Client: The target is a HigA family addiction module antidote protein from Azospirillum thermophilum: MIGPNPPVHPGEILREEFLVPLNLTAYAVARDCHVPRTRIERLSRCEGPVTADTALRLGRYFGTGPEFWMNLQSLYDLAMAAQAATDIGAIAPRAA

The starting nanobody, numbered sequentially: EVQLVESGGGLVQAGGSLRLSCVASGITSRPFYGAWYRQPPGNERDWVATILLTSIYYADSVKGRFTVSRDNAKNTLYLQMNSLEPEDTATYYCWDLDNDIWGQGTLVTVSS

In silico complex, binder last:
């Protein structure tokens, strides 16, 4: 098992770990991160990935660094892909 | 450069308890976001628990018996393991989310 089941979307982390505890709206974050309001609102509703541009801005704004957000996105993508794929185990490792 | 060191493993009787520690060195001022994994003898590494800022997730096999916590001042994650069973015998590893690095592991042996 790669990680949490069901997989945790980075938007859930944004909402539950940052927005709610800090009493911040997606609107306020978007304003201060200099992005359209809908970018942060959609992300907080788990509607699309964290892009590198968003990761840089959120990383600076929340003091996590951009890698925090990109790594969350990577783990989510891997978990979702692993659940969808049925033939990964049939791949023989090269030179193993 | 960040390094992780696990400790607290050992031999314990079934039904007993252990507390594992994972100390991160070289960490910045951020919270330690991480996870615990375990590798039973002769088996693949398997996920145990994940701790983020406020959320903690557990594998079904350990829910109610294991608890993860964090001490930000010491950059340390803990894994409190209660009601241990022989099936919990494994090398336990911690993992740092931000840097994608692993510790060397600490062996837990649970005897019946």
């Amino acid at each position: 098992m790669i990680g949490p089941n069901p997989p945790v979307h980075p938007g859930e982390i944004l909402r539950e770990e940052f927005l709610v505890p800090l009493n911040l709206t997606a609107y306020a974050v978007a304003r201060d991160c200099h992005v359209p309001r809908t970018r942060i609102e959609r992300l907080s509703r788990c509607e699309g990935p964290v892009t590198a541009d968003t990761a840089l801005r959120l990383g600076r704004y929340f003091g996590t660094g951009p890698e925090f957000w990109m790594n969350l996105q990577s783990l989510y993508d891997l978990a979702m892909a692993a659940q969808a794929a049925t033939d990964i185990g049939a791949i023989a490792p090269r030179a193993a | 450069e960040v390094q992780l060191v696990e400790s607290g493993g050992g031999l314990v009787q079934a039904g007993g308890s252990l507390r594992l520690s994972c100390v991160a060195s070289g960490i910045t001022s951020r919270p330690f976001y991480g996870a615990w994994y375990r590798q039973p003898p002769g088996n693949e590494r398997d996920w145990v628990a994940t701790i983020l800022l406020t959320s903690i997730y557990y594998a079904d096999s350990v829910k109610g018996r294991f608890t993860v916590s964090r001490d930000n001042a010491k950059n340390t994650l803990y894994l409190q393991m209660n009601s241990l069973e022989p099936e919990d015998t494994a090398t336990y590893y911690c993992w740092d989310l931000d840097n994608d690095i692993w510790g060397q592991g600490t062996l837990v042996t649970v005897s019946s």

Consultant: All structures and binding effects here are computed, not measured.

Client: The first step changes the binder's serine 55 to arginine and leucine 97 to proline.

Consultant: It ranks lower, with no reliable pose. Ser55 in CDR2 hydrogen-bonds to target Glu17. Leu97 in CDR3 packs against target Phe68, Asn71 and Leu72, and its backbone bonds to Asn71, an arrangement proline may disrupt.

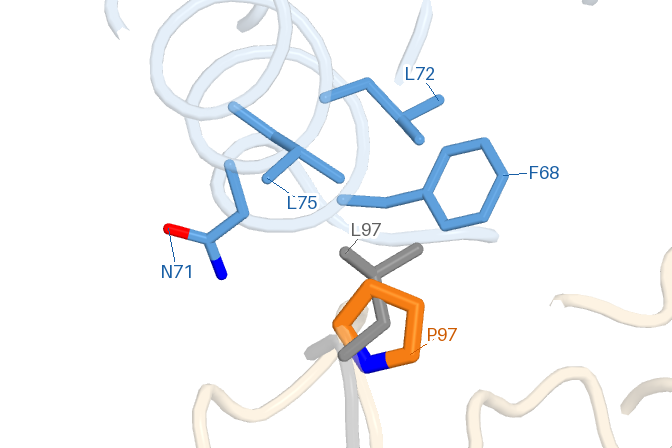
Leucine 97 to proline near Phe68, Asn71 and Leu72, with the old side chain gray, the new orange and target residues blue. Throughout, dashed lines are the polar contacts of just the one model drawn; a bond that most other predictions lack is treated as absent in the text.

Client: What about arginine 30 to glutamate, leucine 53 to phenylalanine and threonine 54 to alanine?

Consultant: The predicted effect is negative, and placement becomes uncertain. Arg30 only grazes target Thr64, but Leu53 and Thr54 both hold target Glu17. Alanine lacks threonine's hydrogen-bonding hydroxyl.

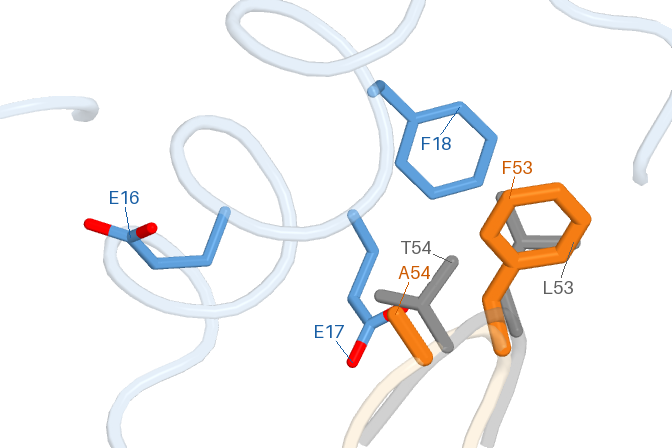
Leucine 53 to phenylalanine and threonine 54 to alanine near target Glu17.

Client: Tyrosine 33 to proline, leucine 52 to glutamate and threonine 54 to isoleucine?

Consultant: The model finds this less likely to bind and cannot place it confidently. Tyr33 in CDR1 rests on target Phe68, and Leu52 on target Ile13. Glutamate would bring charge to a hydrophobic contact.

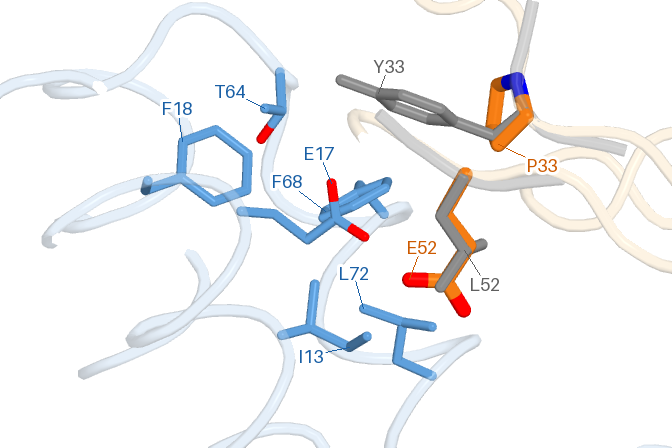
Leucine 52 to glutamate and tyrosine 33 to proline, overlaid on the earlier pose near target Ile13 and Phe68.

Client: Tyrosine 33 to serine, leucine 53 to asparagine and asparagine 99 to lysine?

Consultant: These are predicted to be harmful, leaving no dependable pose. Smaller or more polar side chains may forfeit the packing on target Phe68 and Glu17. Asn99 only brushes target Asn71.

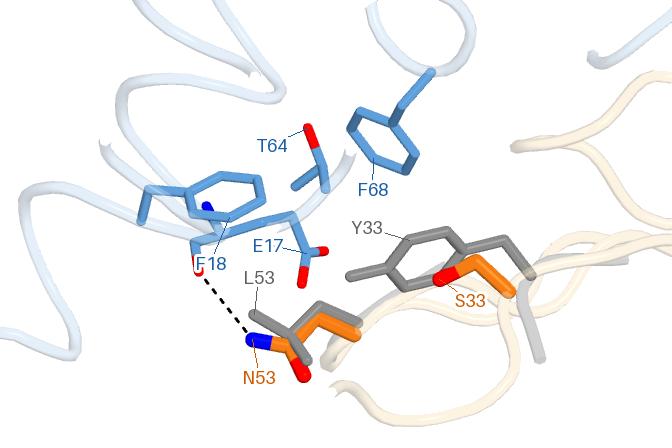
Leucine 53 to asparagine and tyrosine 33 to serine near target Glu17 and Phe68.

Client: Tyrosine 33 to leucine with leucine 97 to valine?

Consultant: The pair ranks lower, its placement unresolved. Both original residues lean on target Phe68, and hydrophobic replacements with shorter reach may not suffice.

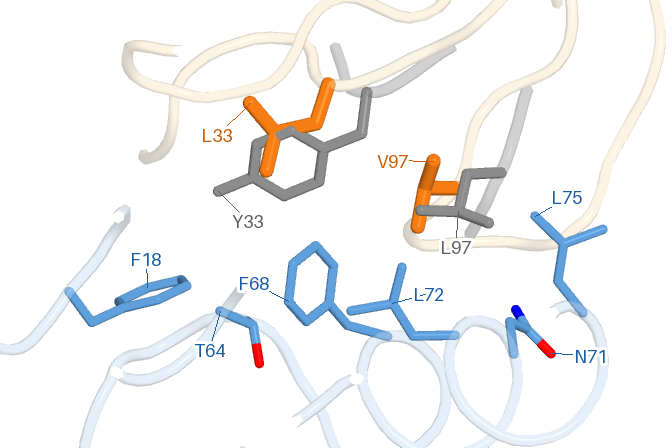
Leucine 97 to valine and tyrosine 33 to leucine around target Phe68.

Client: Tyrosine 57 to glutamate, aspartate 98 to leucine and asparagine 99 to aspartate?

Consultant: Binding is less likely, by the model, and no clear pose emerges. Binder positions 98 and 99 make only slight contact, while Tyr57 covers target Pro4 and Val8, a nonpolar patch that probably suits glutamate poorly.

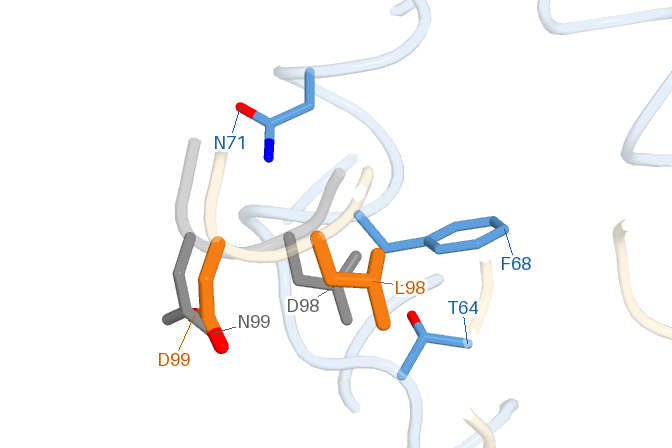
Aspartate 98 to leucine and asparagine 99 to aspartate near target Thr64 and Asn71.

Client: Threonine 54 to tyrosine and serine 55 to tyrosine?

Consultant: The predicted effect is negative, without a trustworthy pose. Two small hydroxyl side chains bond to target Glu17 in the reference, the best design so far. Tyrosines would hold their hydroxyls much farther out.

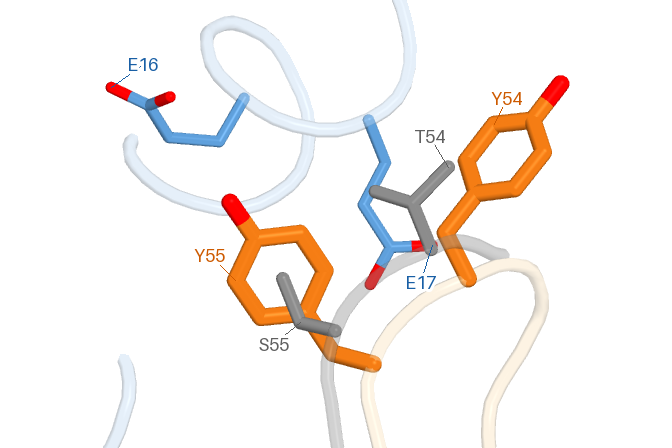
Threonine 54 and serine 55, each to tyrosine, near target Glu16 and Glu17.

Client: Threonine 50 to tyrosine and serine 55 to threonine?

Consultant: This ranks about level, so the reference stays. Thr55 preserves the bonds to target Glu17. Tyr50 packs on target Pro4 and Leu75, where threonine merely skims Pro4, yet the added contact brings no evident gain.

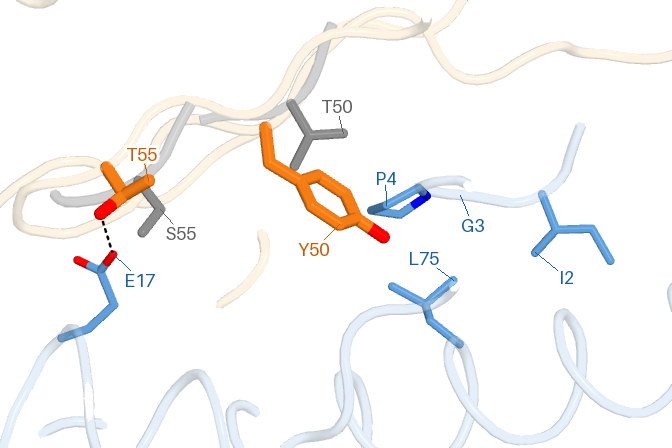
Threonine 50 to tyrosine and serine 55 to threonine near target Pro4, Leu75 and Glu17.

Client: Serine 55 to glycine, tyrosine 57 to valine and asparagine 99 to tyrosine?

Consultant: They are predicted to be harmful, and the pose is uncertain. Glycine has no side chain for target Glu17, and valine offers less surface to target Pro4 and Val8.

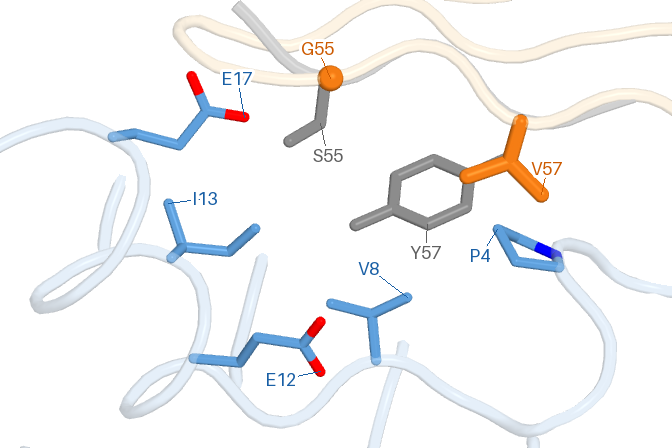
Tyrosine 57 to valine and serine 55 to glycine, overlaid on the earlier pose near target Val8 and Glu17.

Client: Tyrosine 33 to tryptophan and leucine 53 to isoleucine?

Consultant: Although conservative, they rank lower, with no convincing placement. A larger ring by target Phe68 or earlier branching by target Glu17 might fit badly, but the contacts cannot settle it.

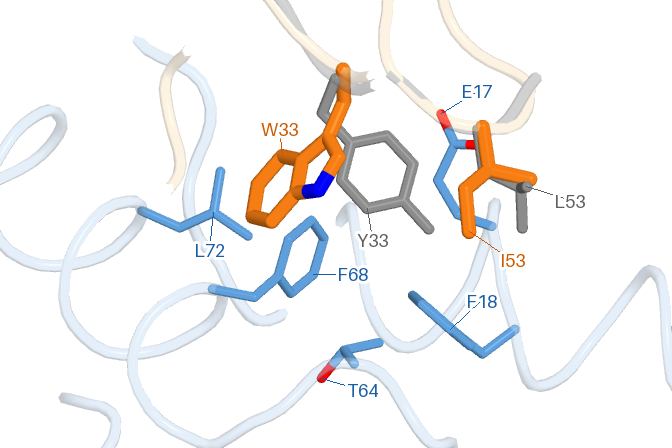
Tyrosine 33 to tryptophan and leucine 53 to isoleucine, overlaid on the earlier pose near target Phe68 and Glu17.

Client: Tyrosine 33 to proline, tyrosine 57 to leucine and leucine 97 to valine?

Consultant: This variant is less likely to bind, by the model, and lacks a reliable pose. All three side chains shrink, plausibly weakening the packing on target Phe68 and Pro4 together.

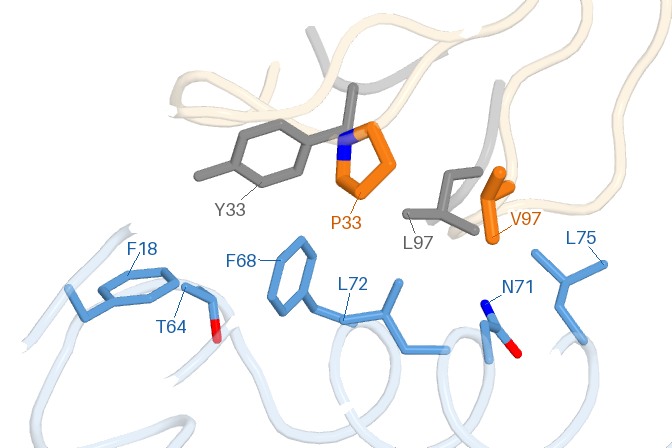
Leucine 97 to valine and tyrosine 33 to proline, overlaid on the earlier pose near target Phe68.

Client: Tyrosine 33 to histidine, leucine 53 to serine and leucine 97 to proline?

Consultant: The ranking falls, and placement is unclear. Histidine and serine offer less nonpolar surface to target Phe68 and Glu17, while proline constrains the backbone that bonds to target Asn71.

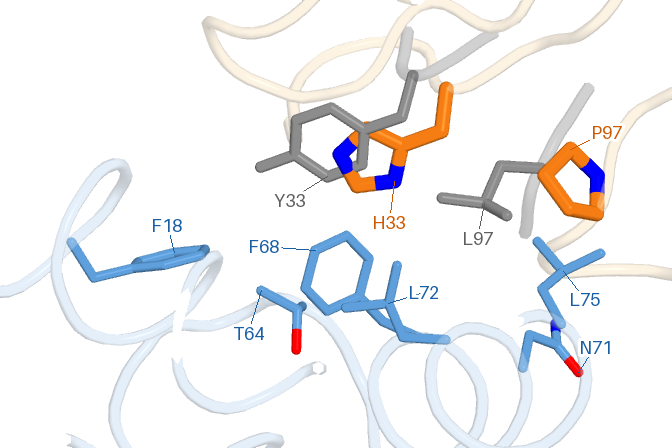
Leucine 97 to proline and tyrosine 33 to histidine near target Phe68 and Asn71.

Client: Tyrosine 57 to threonine and asparagine 99 to phenylalanine?

Consultant: The predicted effect is negative, with no settled pose. Losing the ring over target Pro4 and Val8 may be responsible, though Phe99 could contribute.

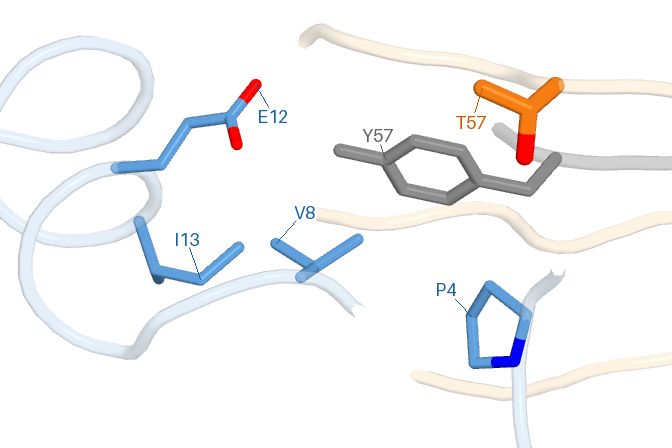
Tyrosine 57 to threonine near target Pro4 and Val8.

Client: Serine 55 to arginine and aspartate 98 to glutamate?

Consultant: This ranks higher and becomes the reference. Arg55 gives up serine's side-chain bond to target Glu17 but keeps the backbone bond and forms salt bridges with target Glu12 and Glu16. Glu98 packs on target Thr64, which aspartate only grazes. Either substitution could help, and the result points to proline as the first step's problem.

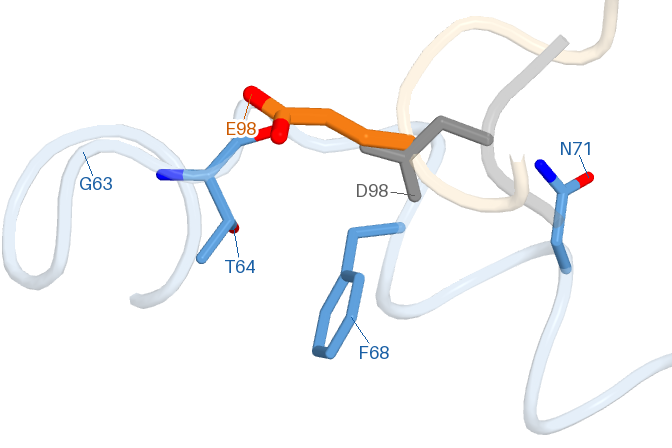
Aspartate 98 to glutamate near target Thr64 and Phe68.

Client: Leucine 97 to methionine and asparagine 99 to arginine?

Consultant: The pair is predicted to be helpful, and both carry forward. Met97 retains target Asn71 and Leu72 but loses Phe68, and position 99 has no stable contact before or after. Arginine might complement the target's acidity, but the contacts don't explain the gain.

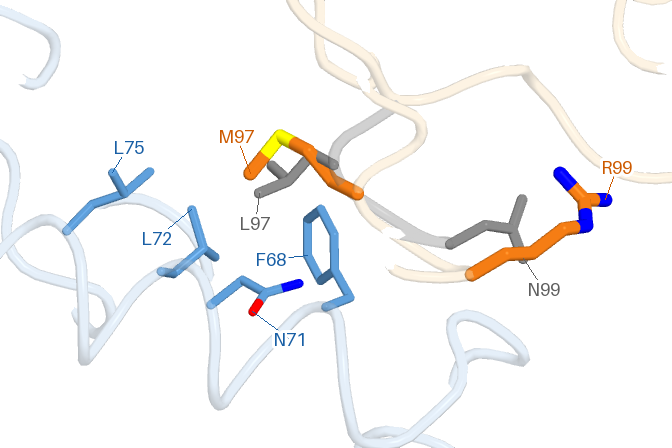
Leucine 97 to methionine and asparagine 99 to arginine near target Asn71 and Leu72.

Client: Serine 29 to glycine, phenylalanine 32 to leucine and methionine 97 to leucine?

Consultant: It ranks below the reference. Leu97 regains packing on target Phe68 and Asn71, while CDR1 positions 29 and 32 still make no lasting contact. Framework Asp46 loses its bond to the backbone of target Met1, which may matter.

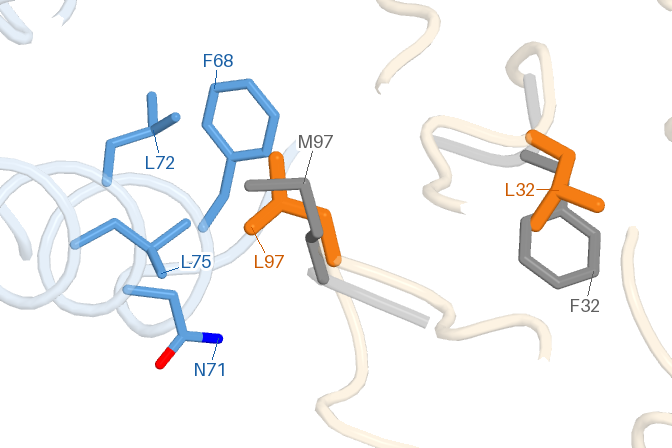
Methionine 97 to leucine and phenylalanine 32 to leucine near target Phe68 and Leu72.

Client: Phenylalanine 32 to leucine, glycine 34 to glutamate and methionine 97 to leucine?

Consultant: By the model, this is far more likely to bind, making it the reference. Leu32 now packs on target Thr64 and Phe68, Tyr33 trades Phe68 for target Leu72, and Leu97 recovers its packing. Thr54 gains a bond to target Glu16's backbone, while Arg30 leaves target Gly63.

Glu34 has no steady target contact. Since both leucines also appear in the previous step, it may help by reshaping CDR1, although that step also changes position 29.

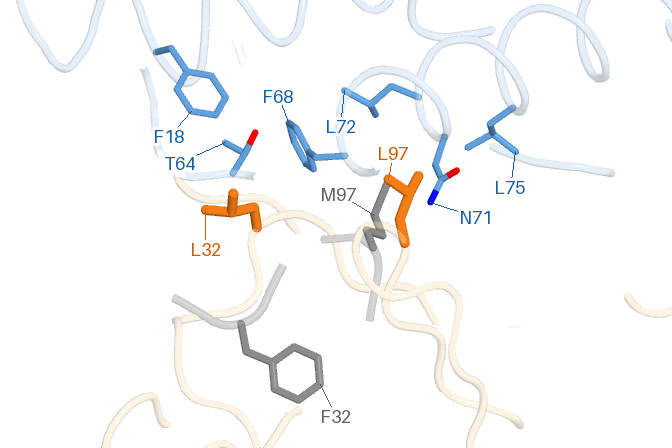
Methionine 97 to leucine and phenylalanine 32 to leucine near target Thr64, Phe68 and Leu72.

Client: Serine 29 to glycine and aspartate 100 to asparagine?

Consultant: They are predicted to be harmless, but no better, so neither is kept. Position 29 has no stable contact, and either residue at 100 only brushes target Asn71.

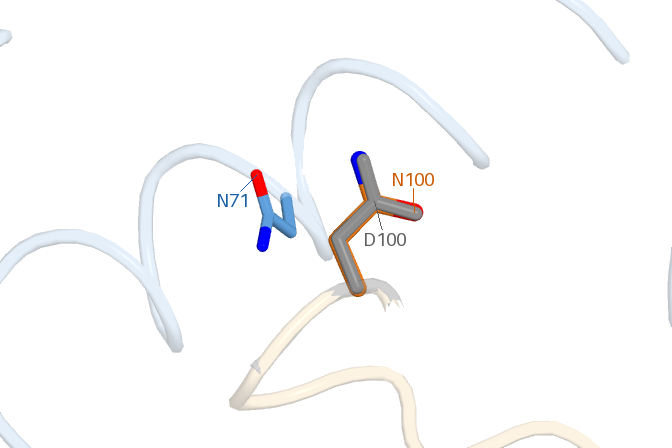
Aspartate 100 to asparagine near target Asn71.

Client: Arginine 55 to histidine and leucine 97 to tyrosine?

Consultant: This ranks far lower, and the pose shifts. His55 still contacts target Glu16 and Glu17 but loses the salt bridge. Tyr97 abandons target Phe68, Asn71 and Leu72 for Leu75 and Leu78, perhaps too bulky for leucine's place.

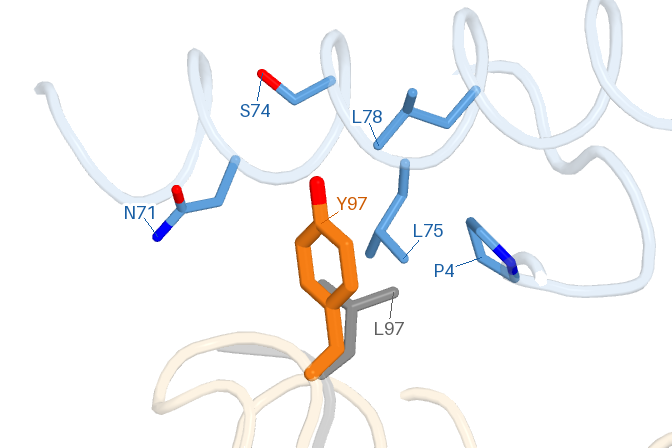
Leucine 97 to tyrosine near target Asn71, Leu75 and Leu78, with the old binder overlaid on the new pose.

Client: Which design is best overall?

Consultant: The one from step 17, which ranks far above the start with a confidently predicted interface. It carries Leu32, Glu34, Arg55, Glu98 and Arg99, with Leu97 restored: EVQLVESGGGLVQAGGSLRLSCVASGITSRPLYEAWYRQPPGNERDWVATILLTRIYYADSVKGRFTVSRDNAKNTLYLQMNSLEPEDTATYYCWDLERDIWGQGTLVTVSS

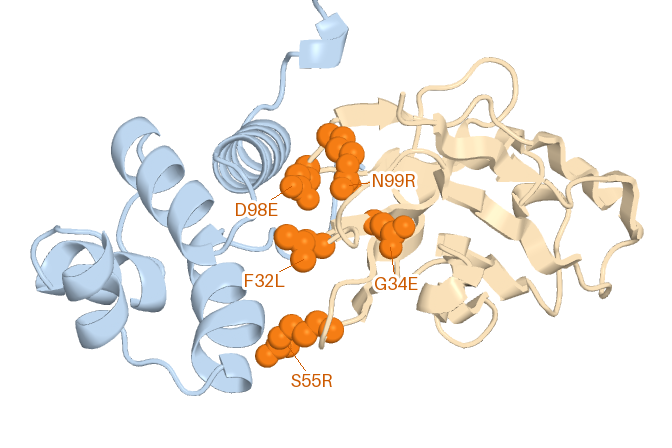
The final complex, target pale blue and binder pale orange, with side chains that differ from the start as orange spheres.

Client: What does this target want from a binder?

Consultant: The predictions favor hydrophobic cover for target Phe68, Leu72 and Leu75, supplied by binder Leu32, Tyr33, Trp95 and Leu97. At the acidic helix, they favor the backbone of positions 53 to 55 bonding to target Glu17, a small hydroxyl at 54, arginine at 55 reaching target Glu16, and Leu52 against target Ile13. Aromatic Tyr57 covers target Pro4 and Val8, while framework Tyr37, Asp46 and Trp47 hold the target's N-terminus. Glu34 and Arg99 are worth retaining, though their roles are uncertain.

Since substitutions come in groups, individual blame is tentative, but the predictions disfavor proline, valine or tyrosine at 97, charge at 52, and replacing Tyr33, Leu53, Thr54 or Tyr57.